# Nanobody variants against a bacterial purine nucleoside phosphorylase

Target, bacterial purine nucleoside phosphorylase: MSLLEQCIIPEWPAPKNVRALQTTRNGGISAAPYDSFNLSSYVGDDPVAVTRNRELLQTVLPGEPLWLQQVHGITVADADHATQPVKADASISSQPGSVCVAMTADCLPVLLCNDRGSVVSAVHAGWRGLCDGVIEQTAYAMDEPGHALMAWMGPAIGANAFEVGDEVRAEFIAKNPQAAAAFRQNLPGKWLADIYHLARLRLSDLGITRVYGGGLCTYTDSKKFFSFRRDNVTGRMGTFIWLEQ

Starting nanobody (both chains are numbered sequentially): QVQLVESGGGLVQTGDSLRLSCAASGRTYTLLAMGWFRQAPGKERELVAAIKGFSGRTYYADFAKGRFTISRDNAKNMLYLRMSSLKPEDTAVYYCAASGIPPDIDDAESYNYWGQGTQVTVSS

Folding the sequences together gives this model.
């Protein structure tokens, strides 16, 4: 069966020339504990397996993605003009054939595009980058009003599994008191966080009200997704977006 | 880790044209804005023109509208300022500036990379 049958195609009303792809853990050649479609060279997997898995993507992508050295920050890279290595947690493209990617195993991947199909982005939003403004910095780089943008949220750790401390909750509430609704107390000093809800709040503040996807849990669905919180030593999935001619 | 080096300044006469250049090097692909500021003796730095790094949208100070044009060449990592119809009051040191974080476009203090400046002197 093809790699595409193992992937998720975002269901969102993007322009026809905007293409996107979400990998799962399946469809590659990596051995346990990276079984099987690990895309990261930073997690201790066999480099031959990672290379082979990335080559399988070339059957469905228009070119080599701008792989990022993600650092949980807010830096946005220009995928049209960057050369690796690139330290960033988001990338943007306005040229056909450039591929933006975010790699995750629990952190929230967010795709953005505009109504004209002239600019796309991929964002790696761990809780710290999300709180510090990686989505906002990406939207600034896209230079479109929020009502002209739409977002798709890929698989992340879900609200029933994402345990955080008081300090994480306090940081989000300091930015927006409405973020309190995205947390419910699990144990004294511990909270279950809804990172999808937190991202919707940040997107809404930018005027981006057309938000799709979400509702998945990388932790719970171990057959489909890698999860760092669940397995510690594990692979990474990729969330890809590009423009066609 | 971005370096900026200006060139193209000099002495010109009222009514002349001049093109300033700014060579950028380093992690230029992370820049969200680039621009030109100027500083006349005894005055604060002021925006001349700016361009957003990815979108290419341009912004001009009122005194520059219709006379100055900012542009860039991404392949060469160059930023330009073409100045025409120059006047003695345009005499200043012109600085190339850039930011890897969103700046207030016209606020010099919100830009985090600067060149050394190039002198433009317009004689009557």
């Amino acid at each position: 069966m093809s790699l595409l049958e193992q992937c998720i195609i975002p269901e969102w009303p993007a322009p026809k020339n905007v293409r996107a792809l979400q990998t799962t853990r399946n469809g590659g050649i990596s051995a346990a504990p990276y079984d099987s479609f690990n895309l990261s060279s930073y997690v201790g997997d066999d480099p031959v397996a990672v290379t082979r898995n990335r080559e399988l993507l070339q059957t469905v992508l228009p070119g080599e993605p701008l792989w990022l050295q993600q650092v949980h920050g807010i830096t946005v890279a220009d995928a049209d003009h960057a050369t690796q290595p690139v330290k960033a947690d988001a990338s943007i493209s306005s040229q056909p054939g450039s591929v933006c990617v975010a790699m995750t195993a629990d952190c929230l991947p967010v795709l953005l595009c505009n109504d004209r199909g002239s600019v796309v982005s991929a964002v790696h939003a761990g809780w710290r980058g999300l709180c510090d403004g990686v989505i906002e910095q990406t939207a600034y780089a896209m230079d479109e009003p929020g009502h002209a943008l739409m977002a798709w949220m890929g698989p992340a750790i879900g609200a029933n599994a994402f345990e955080v401390g008081d300090e994480v909750r306090a940081e989000f509430i300091a930015k927006n008191p409405q973020a309190a609704a995205a947390f419910r107390q699990n144990l004294p000093g511990k909270w279950l966080a809804d990172i999808y809800h937190l991202a919707r709040l940040r997107l809404s503040d930018l005027g981006i009200t057309r938000v799709y996807g979400g509702g998945l849990c990388t932790y719970t669905d171990s057959k489909k997704f890698f999860s760092f919180r669940r397995d510690n030593v594990t692979g990474r999935m990729g969330t890809f977006i590009w423009l066609e001619q | 880790q971005v370096q900026l080096v200006e060139s193209g300044g000099g002495l010109v006469q009222t009514g002349d044209s001049l093109r300033l250049s700014c060579a950028a090097s380093g992690r230029t692909y992370t820049l969200l804005a680039m621009g030109w500021f100027r500083q006349a003796p005894g005055k604060e730095r002021e925006l001349v023109a700016a361009i957003k790094g990815f979108s290419g949208r341009t912004y001009y100070a009122d005194f520059a509208k219709g006379r100055f044009t900012i542009s860039r060449d991404n392949a060469k990592n160059m930023l330009y300022l073409r100045m025409s119809s120059l006047k003695p009051e345009d005499t200043a040191v012109y600085y190339c500036a850039a930011s890897g974080i969103p700046p207030d476009i016209d606020d010099a203090e919100s830009y985090n990379y600067w060149g050394q400046g190039t002198q433009v002197t317009v004689s009557s």

All structures and outcomes described here are computational predictions of the binding interface, not measurements.

1. Replacing arginine 27 with phenylalanine in CDR1 and proline 103 with isoleucine in CDR3 weakens predicted binding. In the starting design, the first baseline, Arg27 hydrogen-bonds to the backbone of target Lys87, which phenylalanine's ring cannot do, and Pro103 rests against target Tyr140. The variant has no reliable pose, and either replacement could be responsible.

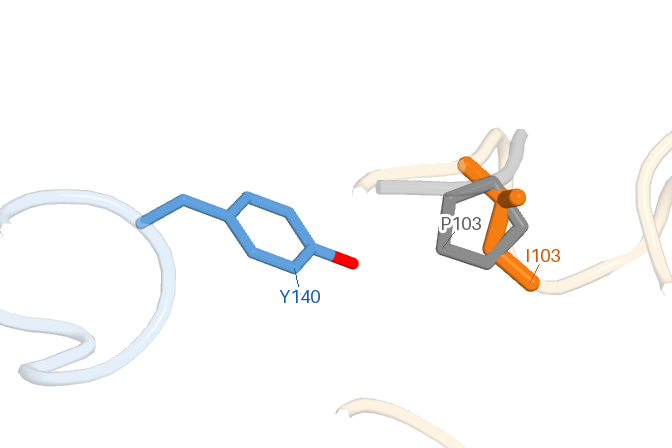
Proline 103 to isoleucine near Tyr140, with the old side chain gray, the new one orange and target residues blue. These views use one predicted model apiece and draw its polar contacts as dashes; the description keeps to bonds found in a majority of the models.

2. Lysine 52 to isoleucine and phenylalanine 54 to lysine, both in CDR2, give much lower predicted affinity. Baseline Lys52 lies against target Tyr140 and forms a salt bridge with Asp143, while Phe54 contacts target Val76, Asp78, Ile92 and Ala141. The variant cannot be placed confidently, plausibly because it removes an ion pair and puts a charge on a largely nonpolar patch.

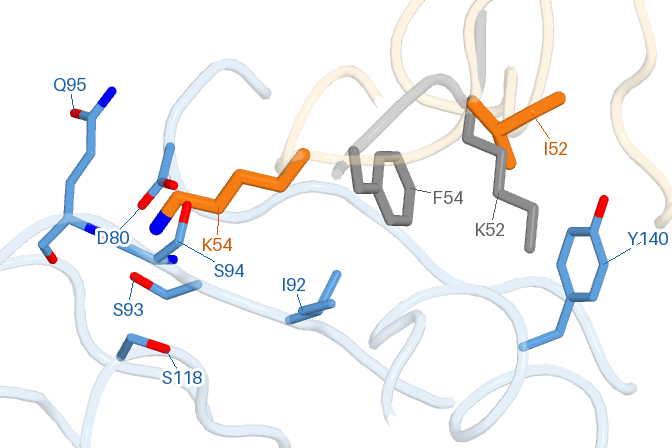
Lysine 52 to isoleucine and phenylalanine 54 to lysine, overlaid on the baseline pose near target Ile92 and Tyr140.

3. With tyrosine 29 to arginine in CDR1 and phenylalanine 54 to tyrosine, predicted binding is much weaker. Baseline Tyr29 touches target Ala77, Ala82 and Val86 and makes a backbone-to-backbone hydrogen bond with Asp78. Both replacements bring more polar groups to hydrophobic contacts, which may explain why no dependable pose emerges.

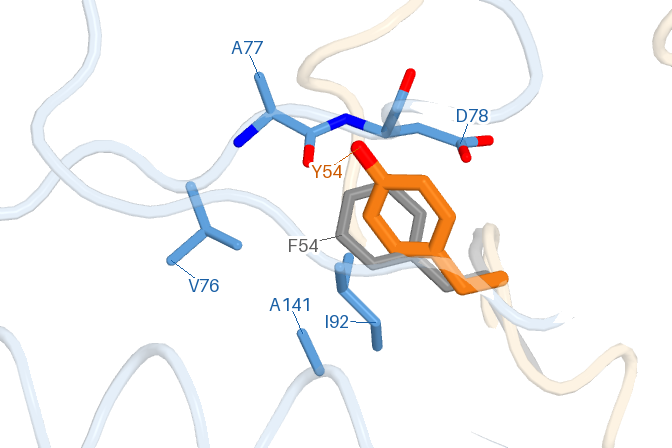
Phenylalanine 54 to tyrosine, overlaid on the baseline pose near target Val76, Asp78, Ile92 and Ala141.

4. Serine 55 to asparagine in CDR2 sharply lowers predicted affinity. Ser55 sits against target Asp143 and hydrogen-bonds to it. Asparagine can also donate hydrogen bonds, but the variant's pose is uncertain, suggesting that its longer amide fits less well than a compact hydroxyl.

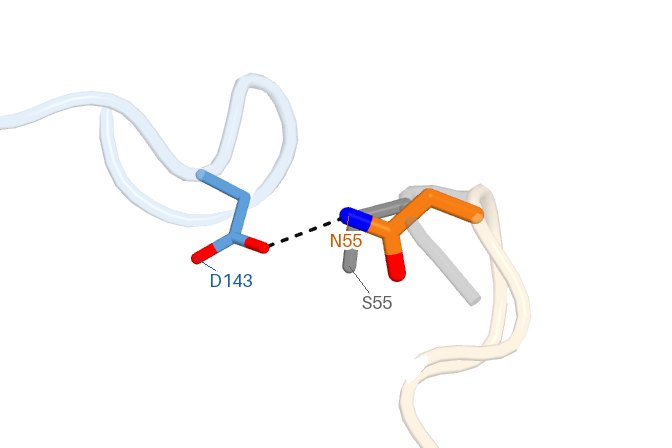
Serine 55 to asparagine beside target Asp143.

5. Isoleucine 101 to glycine and aspartate 104 to asparagine, both in CDR3, leave predicted binding about the same. Position 101 only grazes target Gln137 with either residue, and position 104 makes no lasting contact, so there appears to be little to lose. The starting design remains the baseline.

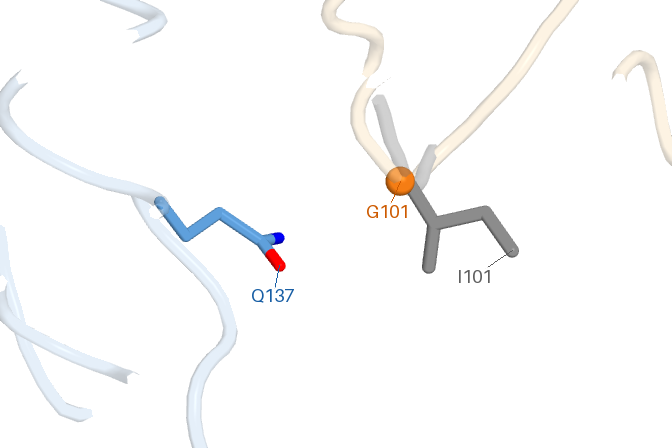
Isoleucine 101 to glycine near target Gln137.

6. Tyrosine 29 to tryptophan with serine 55 to glycine gives weaker predicted binding. Trp29 keeps the backbone bond to target Asp78 and the contacts with Ala77 and Ala82, but loses Val86. Gly55, lacking a hydroxyl, lets go of target Asp143. Binder Leu32 and Phe54 also lose contact with Gln137 and Val76, respectively. The two replacements' effects cannot be separated.

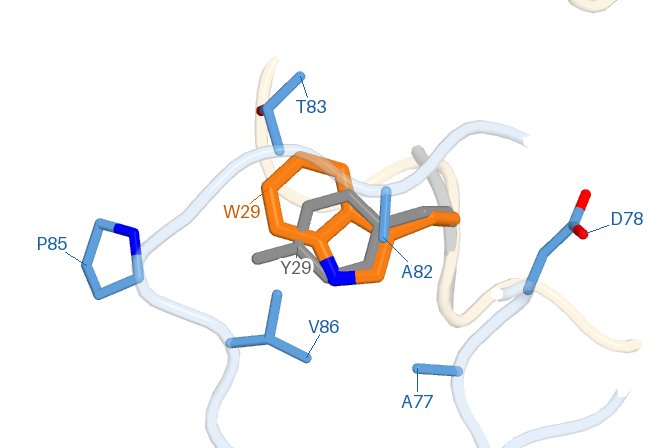
Tyrosine 29 to tryptophan near target Ala77, Asp78, Ala82 and Val86.

7. Proline 102 to arginine and asparagine 112 to aspartate, both in CDR3, make predicted binding much stronger, and this variant becomes the baseline. Pro102 lay against the target helix at Gln137 and Tyr140. Arg102 keeps the Tyr140 contact and hydrogen-bonds to Gln137 through its backbone NH, which proline lacks. That is a plausible source of the gain, although Asp112, without steady target contact, may contribute indirectly. Elsewhere, binder Thr30 gains target Ala77, framework Asn74 leaves His81, and Arg27 trades its bond to Lys87 for a close approach of like charges.

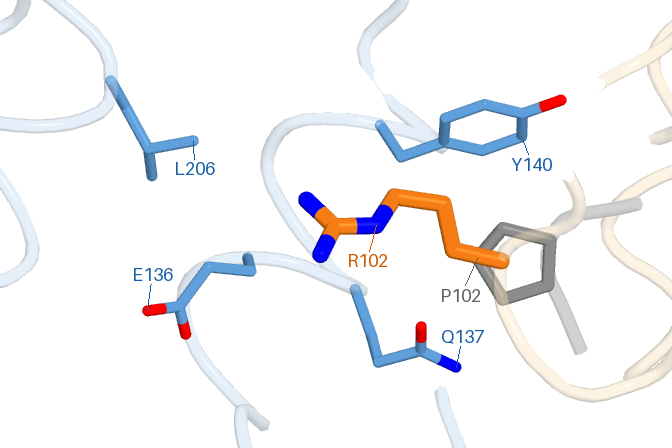
Proline 102 to arginine near target Glu136, Gln137 and Tyr140.

8. Arginine 57 to glutamate in CDR2 greatly reduces predicted affinity. Arg57 forms a second salt bridge with target Asp143, alongside binder Lys52. Reversing its charge probably turns attraction into repulsion, and the model finds no convincing pose.

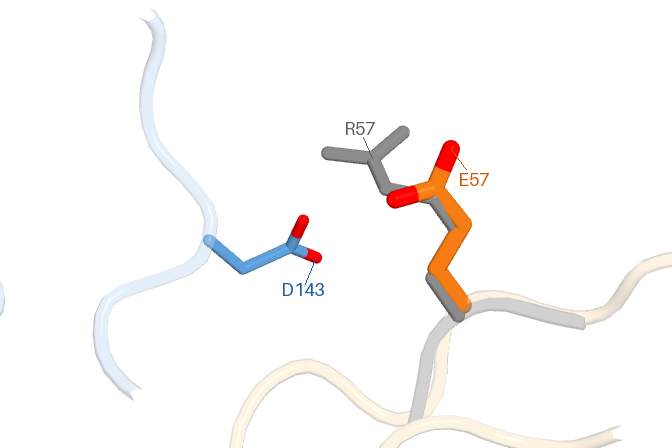
Arginine 57 to glutamate, overlaid on the baseline pose beside target Asp143.

9. After tyrosine 59 to leucine in CDR2 and proline 103 to alanine, predicted binding is far weaker. Baseline Tyr59 only brushes target Asp143, whereas Pro103 lies against Tyr140. As in variant 1, the pose becomes unreliable. Proline may both stiffen the loop and suit the aromatic surface, though neither variant replaces it alone.

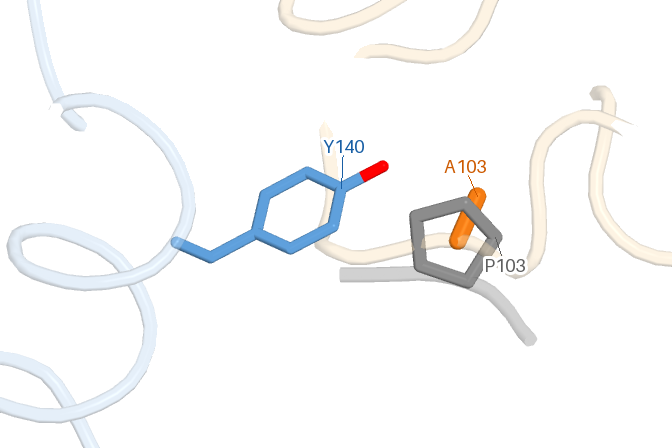
Proline 103 to alanine near target Tyr140.

10. Serine 110 to aspartate in CDR3 gives much lower predicted affinity. Ser110 has no consistent contact with the target, yet the variant cannot be positioned with confidence. The contacts do not explain this result.

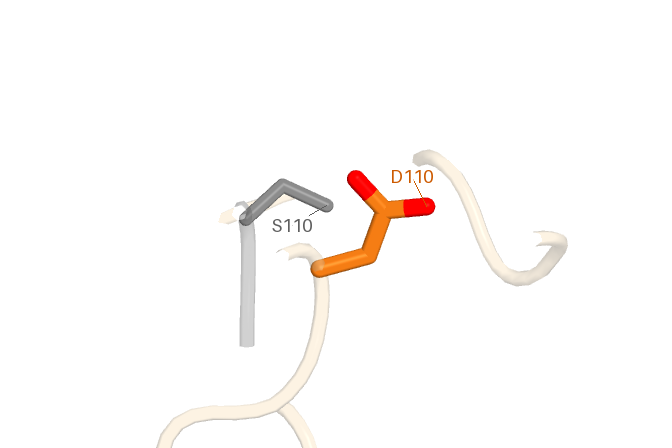
Serine 110 to aspartate, with no target residue close enough to draw.

11. Leucine 32 to phenylalanine in CDR1 markedly weakens predicted binding. Leu32 touches target Tyr140, and the larger ring reaches Gln137 and Ala141 as well. However, binder Lys52 and Pro103 both lose Tyr140, and Thr30 loses Ala77. The extra bulk seems to displace neighboring contacts that matter more than those it adds.

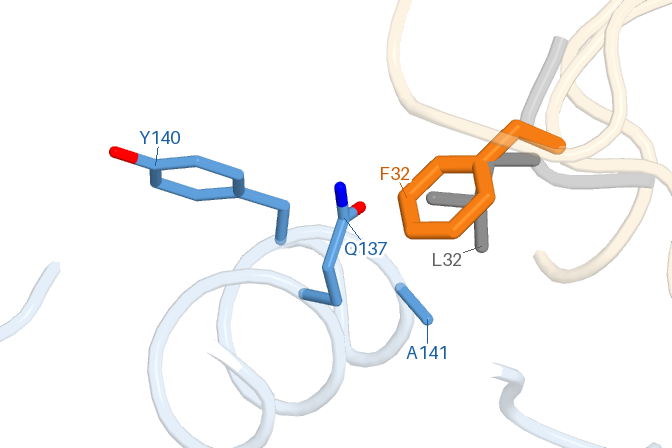
Leucine 32 to phenylalanine near target Gln137, Tyr140 and Ala141.

12. Serine 55 to tyrosine makes predicted affinity much lower. Tyr55 abandons the hydrogen bond to target Asp143 and lies against Ile92, Ser94 and Val119 instead. Its hydroxyl probably sits too far from the backbone to stand in for serine's, and the new packing does not compensate.

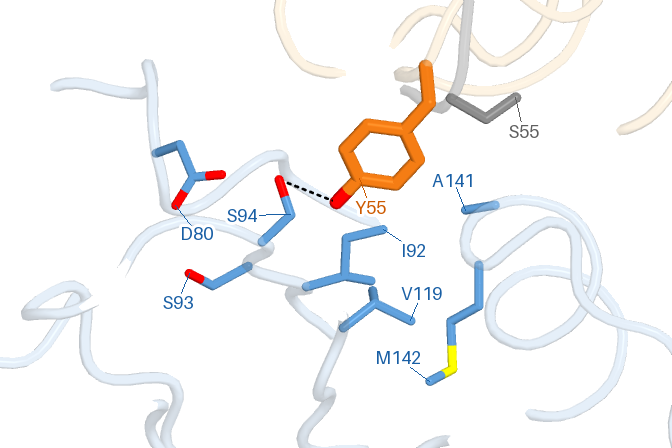
Serine 55 to tyrosine near target Ile92, Ser94 and Val119.

13. Lysine 52 to arginine with serine 55 to threonine leaves predicted affinity essentially unchanged, and the baseline stands. Arg52 preserves the salt bridge with target Asp143 and the Tyr140 contact, adding a hydrogen bond to the Tyr140 backbone. Thr55 keeps serine's bond to Asp143. Unlike asparagine, glycine and tyrosine, threonine holds a hydroxyl close to the backbone, which may be what position 55 needs.

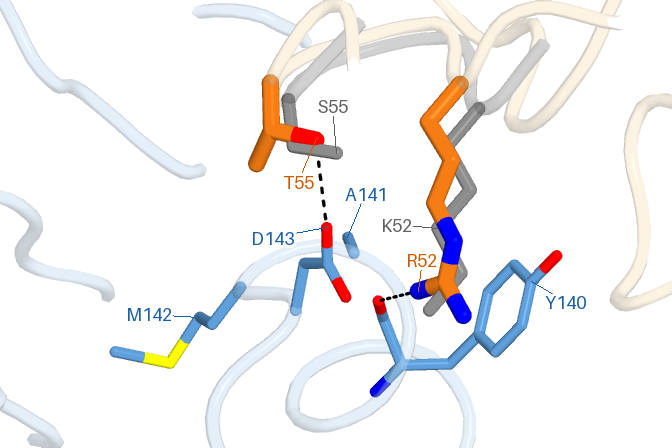
Lysine 52 to arginine and serine 55 to threonine near target Tyr140 and Asp143.

14. Glycine 100 to glutamate in CDR3 strengthens predicted binding and is carried into the baseline. Gly100 had come to make only marginal contact with target Gln137, and Glu100 restores a backbone hydrogen bond present in the starting design. Binder Ile101 now meets target Ile74, and Arg27 no longer crowds Lys87. Since the bond uses the backbone, the benefit may come from loop positioning more than from the carboxylate.

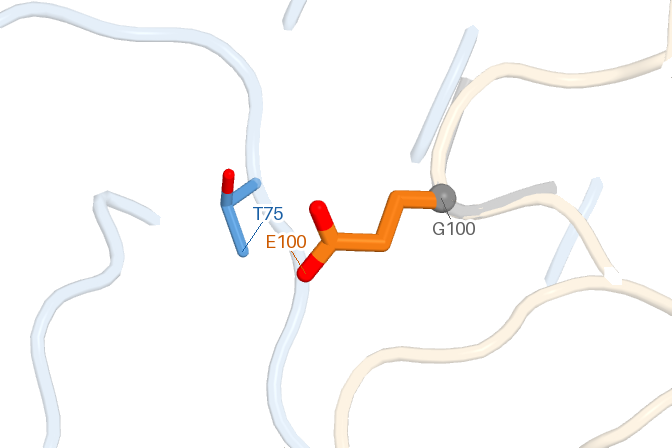
Glycine 100 to glutamate near target Thr75.

15. Tyrosine 29 to arginine with arginine 102 to aspartate yields far weaker predicted binding. Baseline Tyr29 contacts target Ala82 and Val86 and bonds to the Asp78 backbone. Arg102 lies along target Glu136 and Tyr140 while bonding to Gln137. No trustworthy pose remains. Arg29 may suit its nonpolar neighbors poorly, as suspected in variant 3, and Asp102 may be repelled by Glu136.

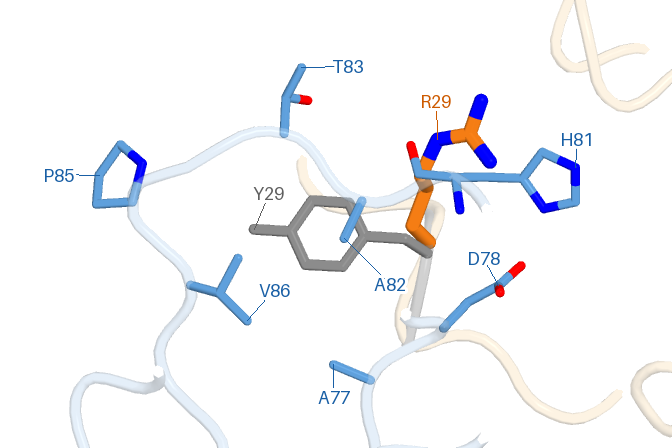
Tyrosine 29 to arginine, overlaid on the baseline pose near target Asp78, Ala82 and Val86.

16. Aspartate 107 to asparagine in CDR3 has no appreciable effect on predicted binding and is not retained. Neither residue steadily touches the target, so this charge appears dispensable.

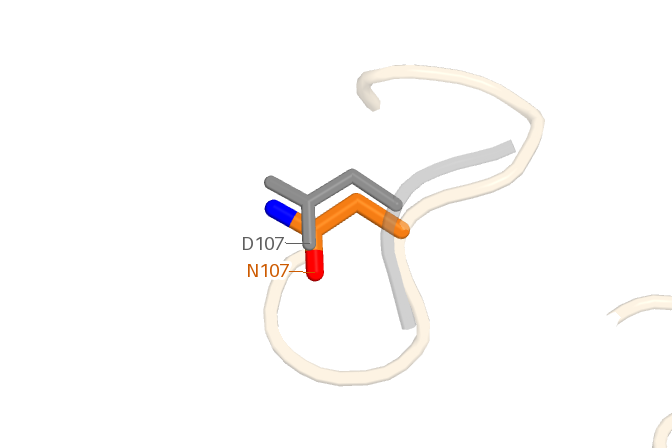
Aspartate 107 to asparagine, with no target residue close enough to draw.

17. Glycine 53 to threonine in CDR2 raises predicted affinity and is kept. Neither residue makes lasting target contact, but neighboring Phe54 shifts from target Val76, Ala77 and Ala141 toward Ser93 and Ser94, while binder Thr30 picks up Val76. Threonine restricts the backbone more than glycine does and may help by reseating the loop.

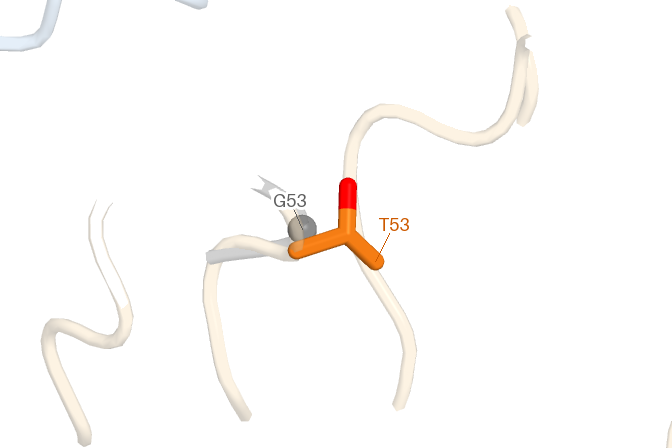
Glycine 53 to threonine, with no target residue close enough to draw.

Variant 17 is the best design overall, with a confidently modelled interface and much stronger predicted binding than the start. It carries Thr53, Glu100, Arg102 and Asp112.

Final nanobody: QVQLVESGGGLVQTGDSLRLSCAASGRTYTLLAMGWFRQAPGKERELVAAIKTFSGRTYYADFAKGRFTISRDNAKNMLYLRMSSLKPEDTAVYYCAASEIRPDIDDAESYDYWGQGTQVTVSS

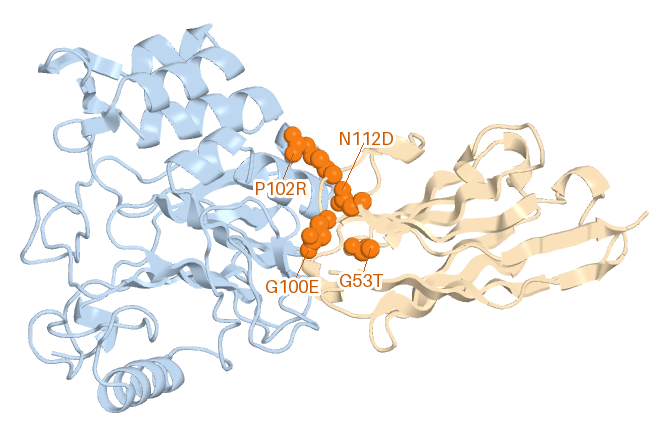
The final complex, with the target pale blue, the nanobody pale orange and the replaced side chains as orange spheres.

The predictions favor a binder that engages three parts of this target. At target Asp143, they favor positive side chains at binder positions 52 and 57 and a small hydroxyl at 55. Along the helix bearing Glu136, Gln137 and Tyr140, they favor Leu32, Arg102 and Pro103 against the tyrosine, with backbone hydrogen bonds from positions 100 and 102 to the glutamine. On the adjoining strands and loops, they favor Phe54 against target Ile92 and Val119, Thr30 along Thr75 to Ala77, and Tyr29 beside His81 and Ala82 with its backbone bonded to Asp78. The preferences at 29, 52, 54, 102 and 103 rest on paired replacements and are less certain.

The predictions disfavor negative charge facing Asp143, extra bulk at 32, amide or aromatic side chains at 55 and, more tentatively, charged residues at 29 or 54. Positions without target contact also need care: threonine at 53 improves predicted binding, whereas aspartate at 110 greatly weakens it.